Q: How does a small protein cover a helical surface where greasy side chains lie beside charged ones? The target is PaREP7, from Thermoproteaceae, and the binder is an 89-residue minibinder.

The target sequence is: MSIDLKILEEVVERAVKRALEEARSEEMKAVAEALKALADYTKAGFTQVTTEIKELKARVENLEKRVSNVEDGLGSLTEATLSRYVWEDLRLEVEGRGERVLARRRNARVDGLDVDLLVETDRSVYVVEVKTRARRRDVDAVVRKAEAARGAYGKPAVAILAGVRIGDDVEKYAKGKGVLVYRY

The starting binder is: SLLEKEADKSIKFVEKNSDLSKKEIKKLVKKAKKEIKEYDPNFDKYNDPLKAFIFLIVIALRVLPKVDNKKSQRKVSKFFIKKAISVLQ

The predicted pose of the binder on its target:
């Protein structure tokens, strides 16, 4: 929005200078000076408000950063716990289907990608993305990791998104991508 | 627009309270707008209270020297000061 207050101040100053040169009475000069004073006062008020808004914006941005850092820390602790629950559920399902678990790895690296939980069976490799709060980007991430695992292990890869907060839109997106959803 | 509205109100008030003709007052308003546009060519593309305030001030500064009657000068100057303040509220 903001018109350049400096440019507008210069316009008023020039207009006042012309009016003072044309003034034929002290009364006219006083009016011109009063109008200038009004403009100066108004500019000062807008400048102060703009400064305060800029300071407030900076404080909000800093607070947002601090909250994000706290959320990341809480997410990491919660994800470790979720990883254990996901493993317990996944093992029961896999073994119930007659698959033999060959390996379970946390924070596995596959083709340069970090996989939160990777479970290899005699038939498949299960690639799990664990999030306290799941987002669409997490679906895309687990799809990429599953493709990498399929290539690395030479087995069918099953992508799983596990989380506490999985919105209906994220679950629909996951289904459209062939990603299984584990809610906790 | 807010700028056009305030210009029209100014023209009507000055015509009623001075010896200036409507034609003369319109010419002075046009000159005021032209002067502002020398500093901000897009002045009249965005209407806001601050632009209305500055327009009223510059109009007043062009109109008041042409009002020769002291009683009329007082009435007209009071109008512009009050109006400029009011558009900011």

A: It has to shield leucines, valines and alanines from water while leaving nearby arginines and glutamates solvated or paired. All structures and binding outcomes here are predictions, with no measurements behind them. Each variant is compared with the reference, the best design so far, which is initially the starting binder.

Q: What does the substitution L61W do?

A: Leu61, in the binder's third helix, nestles among the target's Ala15, Val16, Ala19, Ala32 and Leu35. The variant is predicted to bind far worse. No reliable bound arrangement emerges, probably because tryptophan's double ring is too large for a space that leucine fills.

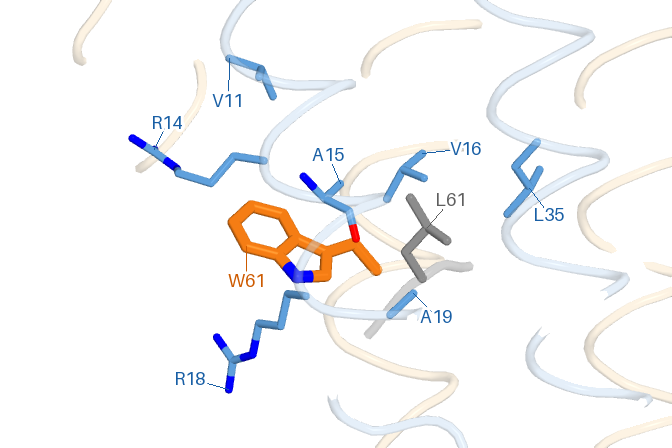
L61W near target Ala15, Val16, Ala19 and Leu35, with the old side chain gray, the new one orange and target residues blue. These views use one predicted model apiece and draw its polar contacts as dashes; some don't hold up in repeat predictions, and the text doesn't count them.

Q: What about F43W?

A: Phe43 lies in a binder loop and has no persistent contact with the target. With tryptophan there, the design is predicted to bind worse. Its placement on the target becomes uncertain, and the contacts do not explain why.

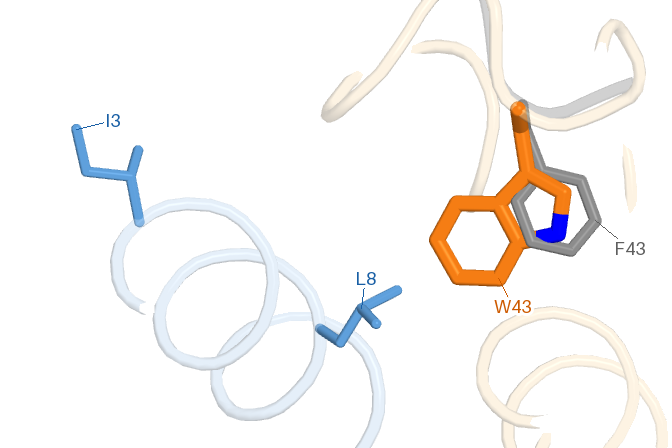
F43W with target Ile3 and Leu8.

Q: How does I54L fare?

A: Ile54, in the binder's third helix, rests against target Leu8. This variant is predicted to bind better and becomes the reference. Leu54 keeps that contact and reaches target Val11, while binder Phe43 now meets target Ile3. Moving the side chain's branch point outward seems to improve the fit without adding bulk.

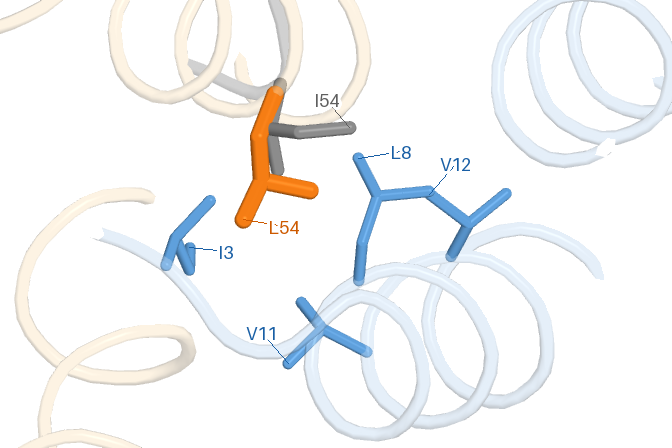
I54L with target Ile3, Leu8, Val11 and Val12.

Q: What happens with F53L?

A: Phe53, on the same binder helix, covers the target's Leu38, Ala39 and Thr42. The leucine version is predicted to bind far worse. Leu53 no longer reaches Ala39. Binder Ile57 gains target Leu35, but binder Leu64, Pro65 and Leu88 lose target Met28, Ala19 and Phe46, respectively. The broad ring may help seat the whole interface.

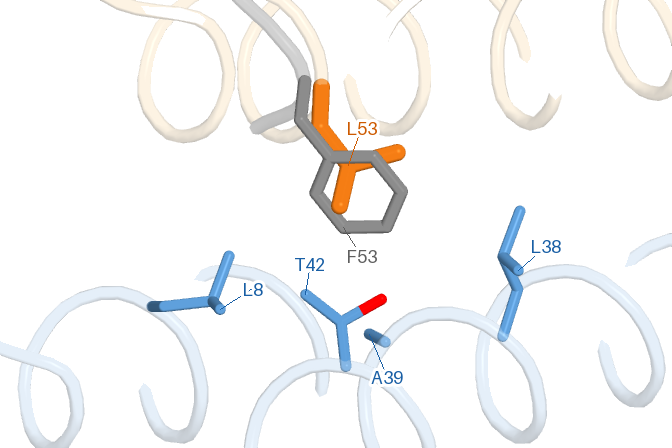
F53L with target Leu8, Leu38, Ala39 and Thr42.

Q: And A84L?

A: Ala84, in the binder's fourth helix, only grazes target Leu38. Predicted binding is worse after the substitution. Leu84 does press against Leu38, and binder Ile57 gains target Ala39, but binder Ile85 loses Leu38 and binder Leu88 loses target Phe46. The larger side chain appears to make its contact at its neighbours' expense.

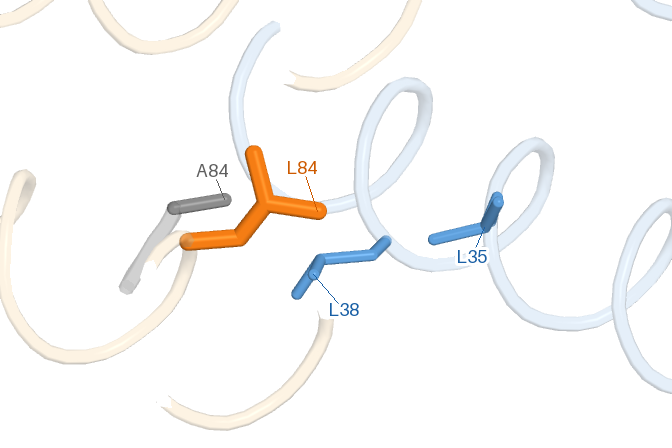
A84L with target Leu35 and Leu38.

Q: What does F53R do?

A: It replaces the binder ring lying over target Leu38, Ala39 and Thr42 with arginine. The result is predicted to bind far worse. The complex has no dependable geometry, plausibly because burying a positive charge on this largely nonpolar patch strips away its water without supplying a partner.

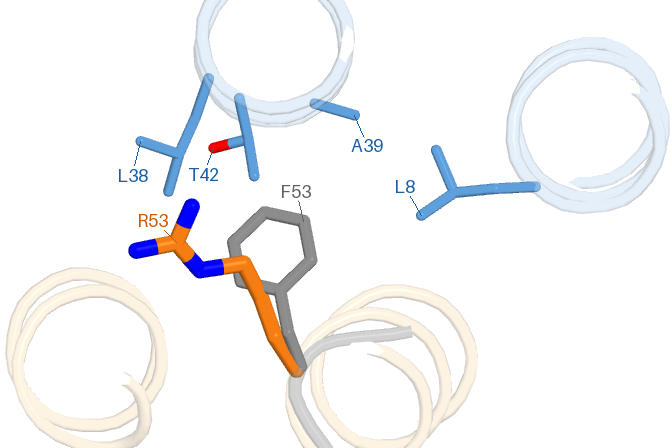
F53R laid onto the reference pose, with target Leu8, Leu38, Ala39 and Thr42.

Q: How about I57L?

A: Ile57, in the binder's third helix, touches target Val12. The variant is predicted to bind about as well as the reference, so isoleucine stays. Leu57 trades Val12 for target Ala39, binder Glu35 gains a salt bridge to target Arg14, and binder Gln73 loses target Met28. The gains and losses may simply cancel.

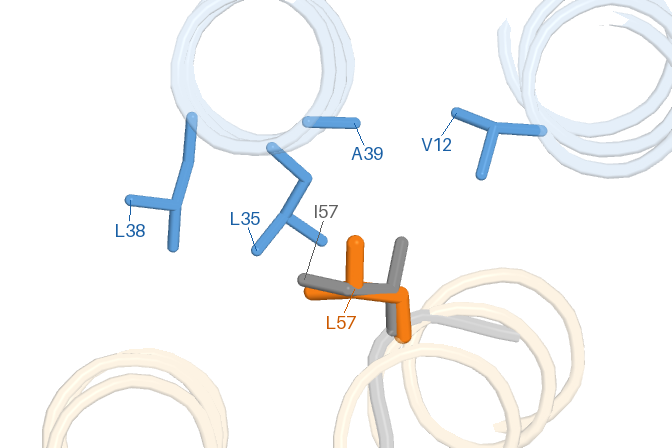
I57L with target Val12, Leu35, Leu38 and Ala39.

Q: What comes of F53Y?

A: This adds a hydroxyl to the binder ring that contacts target Leu38, Ala39 and Thr42. The design is predicted to bind worse. Tyr53 lies against target Leu8, Leu38 and Thr42, and hydrogen-bonds to Thr42 and the backbone of Leu38 and Ala39, while binder Leu88 loses Thr42. Those bonds may not repay the cost of burying the hydroxyl. Keeping a ring could explain why the setback is smaller than with leucine or arginine.

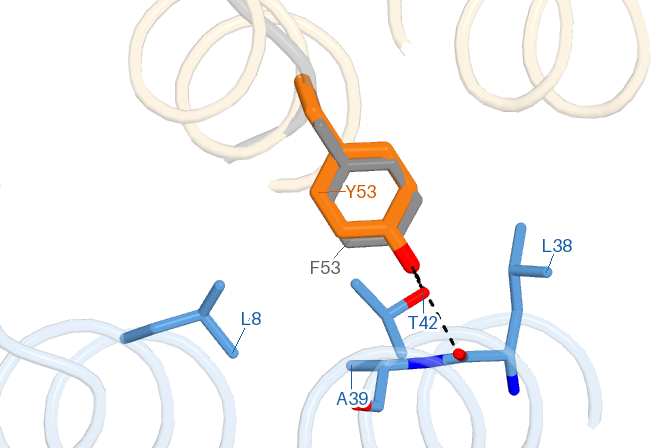
F53Y with target Leu8, Leu38, Ala39 and Thr42.

Q: What is the effect of Q73K?

A: Gln73, in the binder's fourth helix, leans on target Met28. With lysine, the binder is predicted to bind far worse. It finds no well-defined position on the target. A charge may be unwelcome against methionine, even with target Glu27 nearby, though there are no contacts to confirm this.

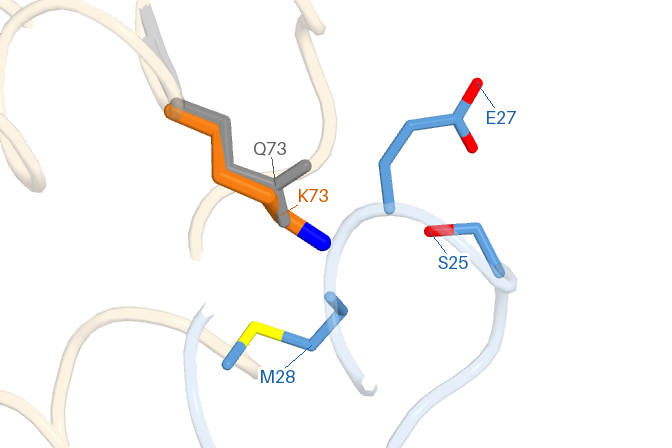
Q73K laid onto the reference pose, with target Ser25, Glu27 and Met28.

Q: And E35Y?

A: Glu35, in the binder's second helix, forms a salt bridge with target Arg18. This variant is also predicted to bind far worse, and its docking is uncertain. Tyrosine cannot supply the negative charge, which may matter especially because the binder's own positive Arg62 sits close to that target arginine.

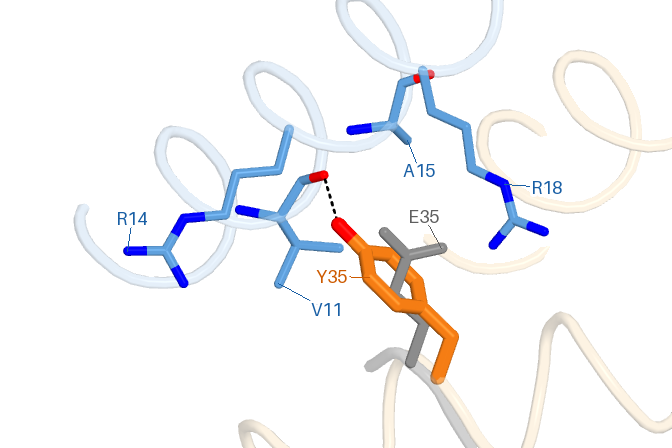
E35Y with target Val11, Arg14, Ala15 and Arg18.

Q: How does Q73L compare?

A: The residue replaced is again binder Gln73, which touches target Met28. The leucine variant is predicted to bind better and becomes the reference, carrying I54L with it. Leu73 contacts both Met28 and target Glu27. A nonpolar side chain probably suits methionine and the carbon stem of glutamate better than polar glutamine or charged lysine does.

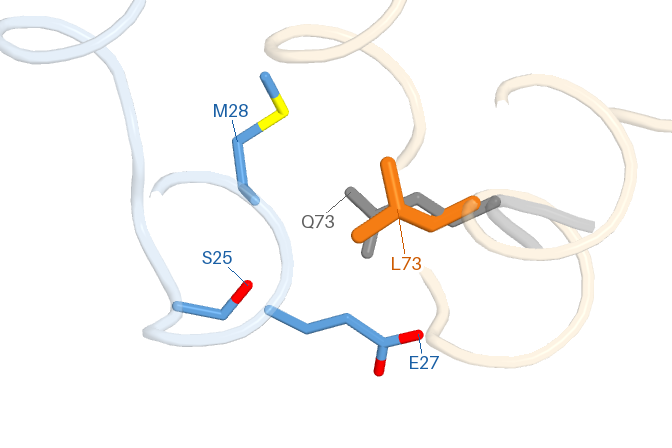
Q73L with target Ser25, Glu27 and Met28.

Q: What about K51S?

A: Lys51, in the binder's third helix, lies against Ile3 near the target's amino terminus. With serine, the design is predicted to bind better, so this substitution joins the reference. Ser51 hydrogen-bonds to the backbone of Ile3. Binder Asp40 gains contact with Ile3 as binder Phe43 loses it, and binder Tyr46 meets target Met1 and Ser2. The short side chain likely lets the target's tail settle against the binder loop.

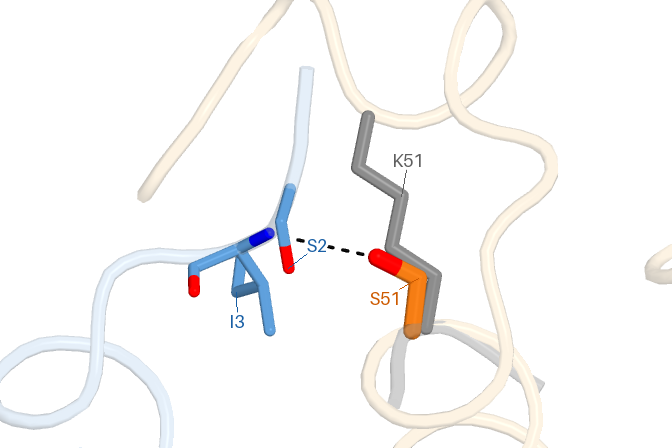
K51S with target Ser2 and Ile3.

Q: What does L88V change?

A: Leu88, near the end of the binder's fourth helix, touches target Thr42 and Phe46. Predicted binding is essentially unchanged, and the reference keeps leucine. Val88 holds the same partners, and binder Leu50 picks up target Leu5. This edge of the interface seems to tolerate a smaller hydrophobic residue.

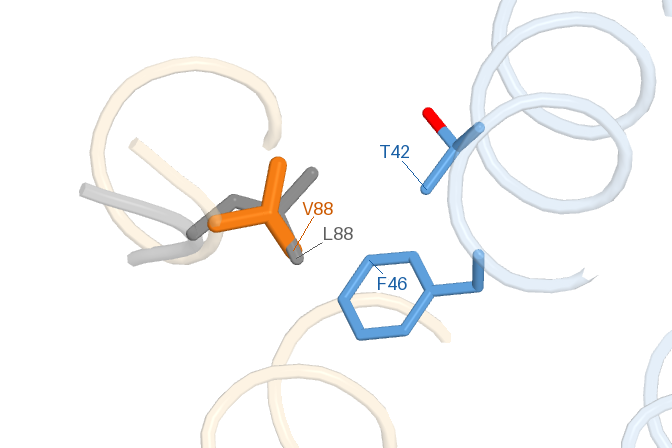
L88V with target Thr42 and Phe46.

Q: How does L61D fare?

A: Binder Leu61 is surrounded by target Ala15, Val16, Ala19, Ala32 and Leu35. The aspartate variant is predicted to bind far worse. No convincing complex forms, presumably because a short, charged side chain neither fills this greasy hollow nor finds a partner inside it. Together with the tryptophan result, this suggests that both size and polarity matter here.

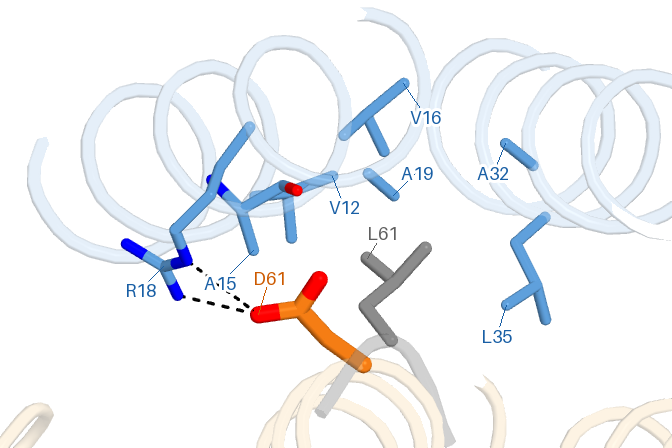
L61D with target Ala15, Val16, Ala19, Ala32 and Leu35.

Q: What happens with E38A?

A: Glu38, in the binder's second helix, makes a salt bridge with target Arg14. The variant is predicted to bind about equally well and is not carried forward. Ala38 has no lasting target contact, while binder Asp68 gains a salt bridge with target Arg24. The original pair may contribute little, or the new one may compensate.

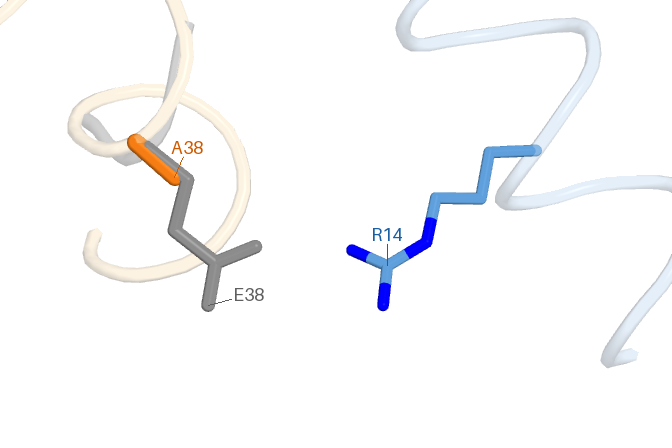
E38A with target Arg14.

Q: And E38W?

A: Tryptophan replaces the same binder glutamate that pairs with target Arg14. Again predicted binding stays about level, and the reference stands. Trp38 only brushes the arginine. Since both a small and a large replacement are tolerated, this position probably has room to spare and a dispensable salt bridge.

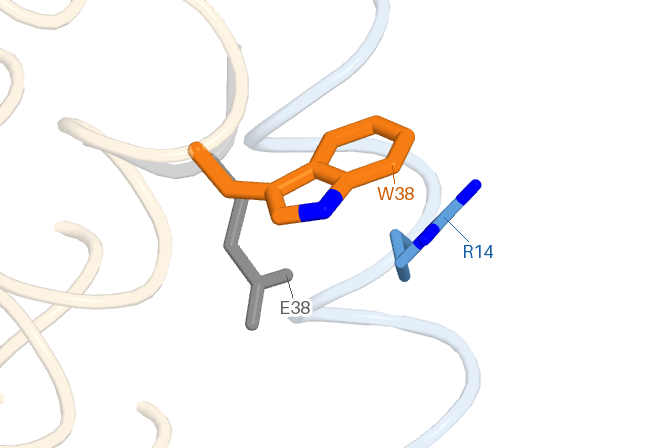
E38W with target Arg14.

Q: Which design is best overall?

A: The one combining I54L, Q73L and K51S, which is predicted to bind far better than the starting binder and has a confidently modelled interface.

Its sequence is: SLLEKEADKSIKFVEKNSDLSKKEIKKLVKKAKKEIKEYDPNFDKYNDPLSAFLFLIVIALRVLPKVDNKKSLRKVSKFFIKKAISVLQ

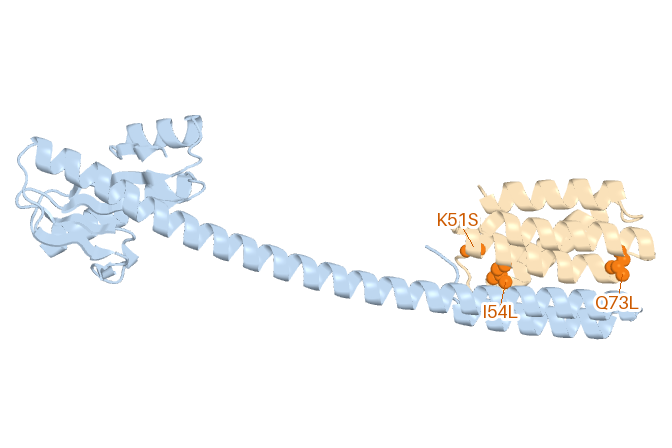
The whole final complex, with the target pale blue, the binder pale orange and the side chains from K51S, I54L and Q73L as orange spheres.

Q: What does this target want from a binder?

A: The predictions favor a closely fitted hydrophobic face on the binder's third helix. That means a medium-sized aliphatic side chain, leucine, at position 61 among target Ala15, Val16, Ala19, Ala32 and Leu35, and a plain phenyl ring at 53 over target Leu38, Ala39 and Thr42. Leucine at 54 extends this face across target Leu8 and Val11.

Around that core, they favor glutamate at binder position 35 to pair with target Arg18, nonpolar leucine at 73 against target Met28, and a small hydrogen-bonding serine at 51 for the backbone of target Ile3. Binder positions 38, 57 and 88 are more forgiving, although only similar hydrophobic residues are compared at 57 and 88.

The changes to avoid in the binder are charge at 53 or 61, lysine at 73, tyrosine at 35, a smaller or hydroxyl-bearing residue at 53, and extra bulk at 43, 61 or 84. In these predictions, a new contact has to be weighed against what it costs the rest of the interface.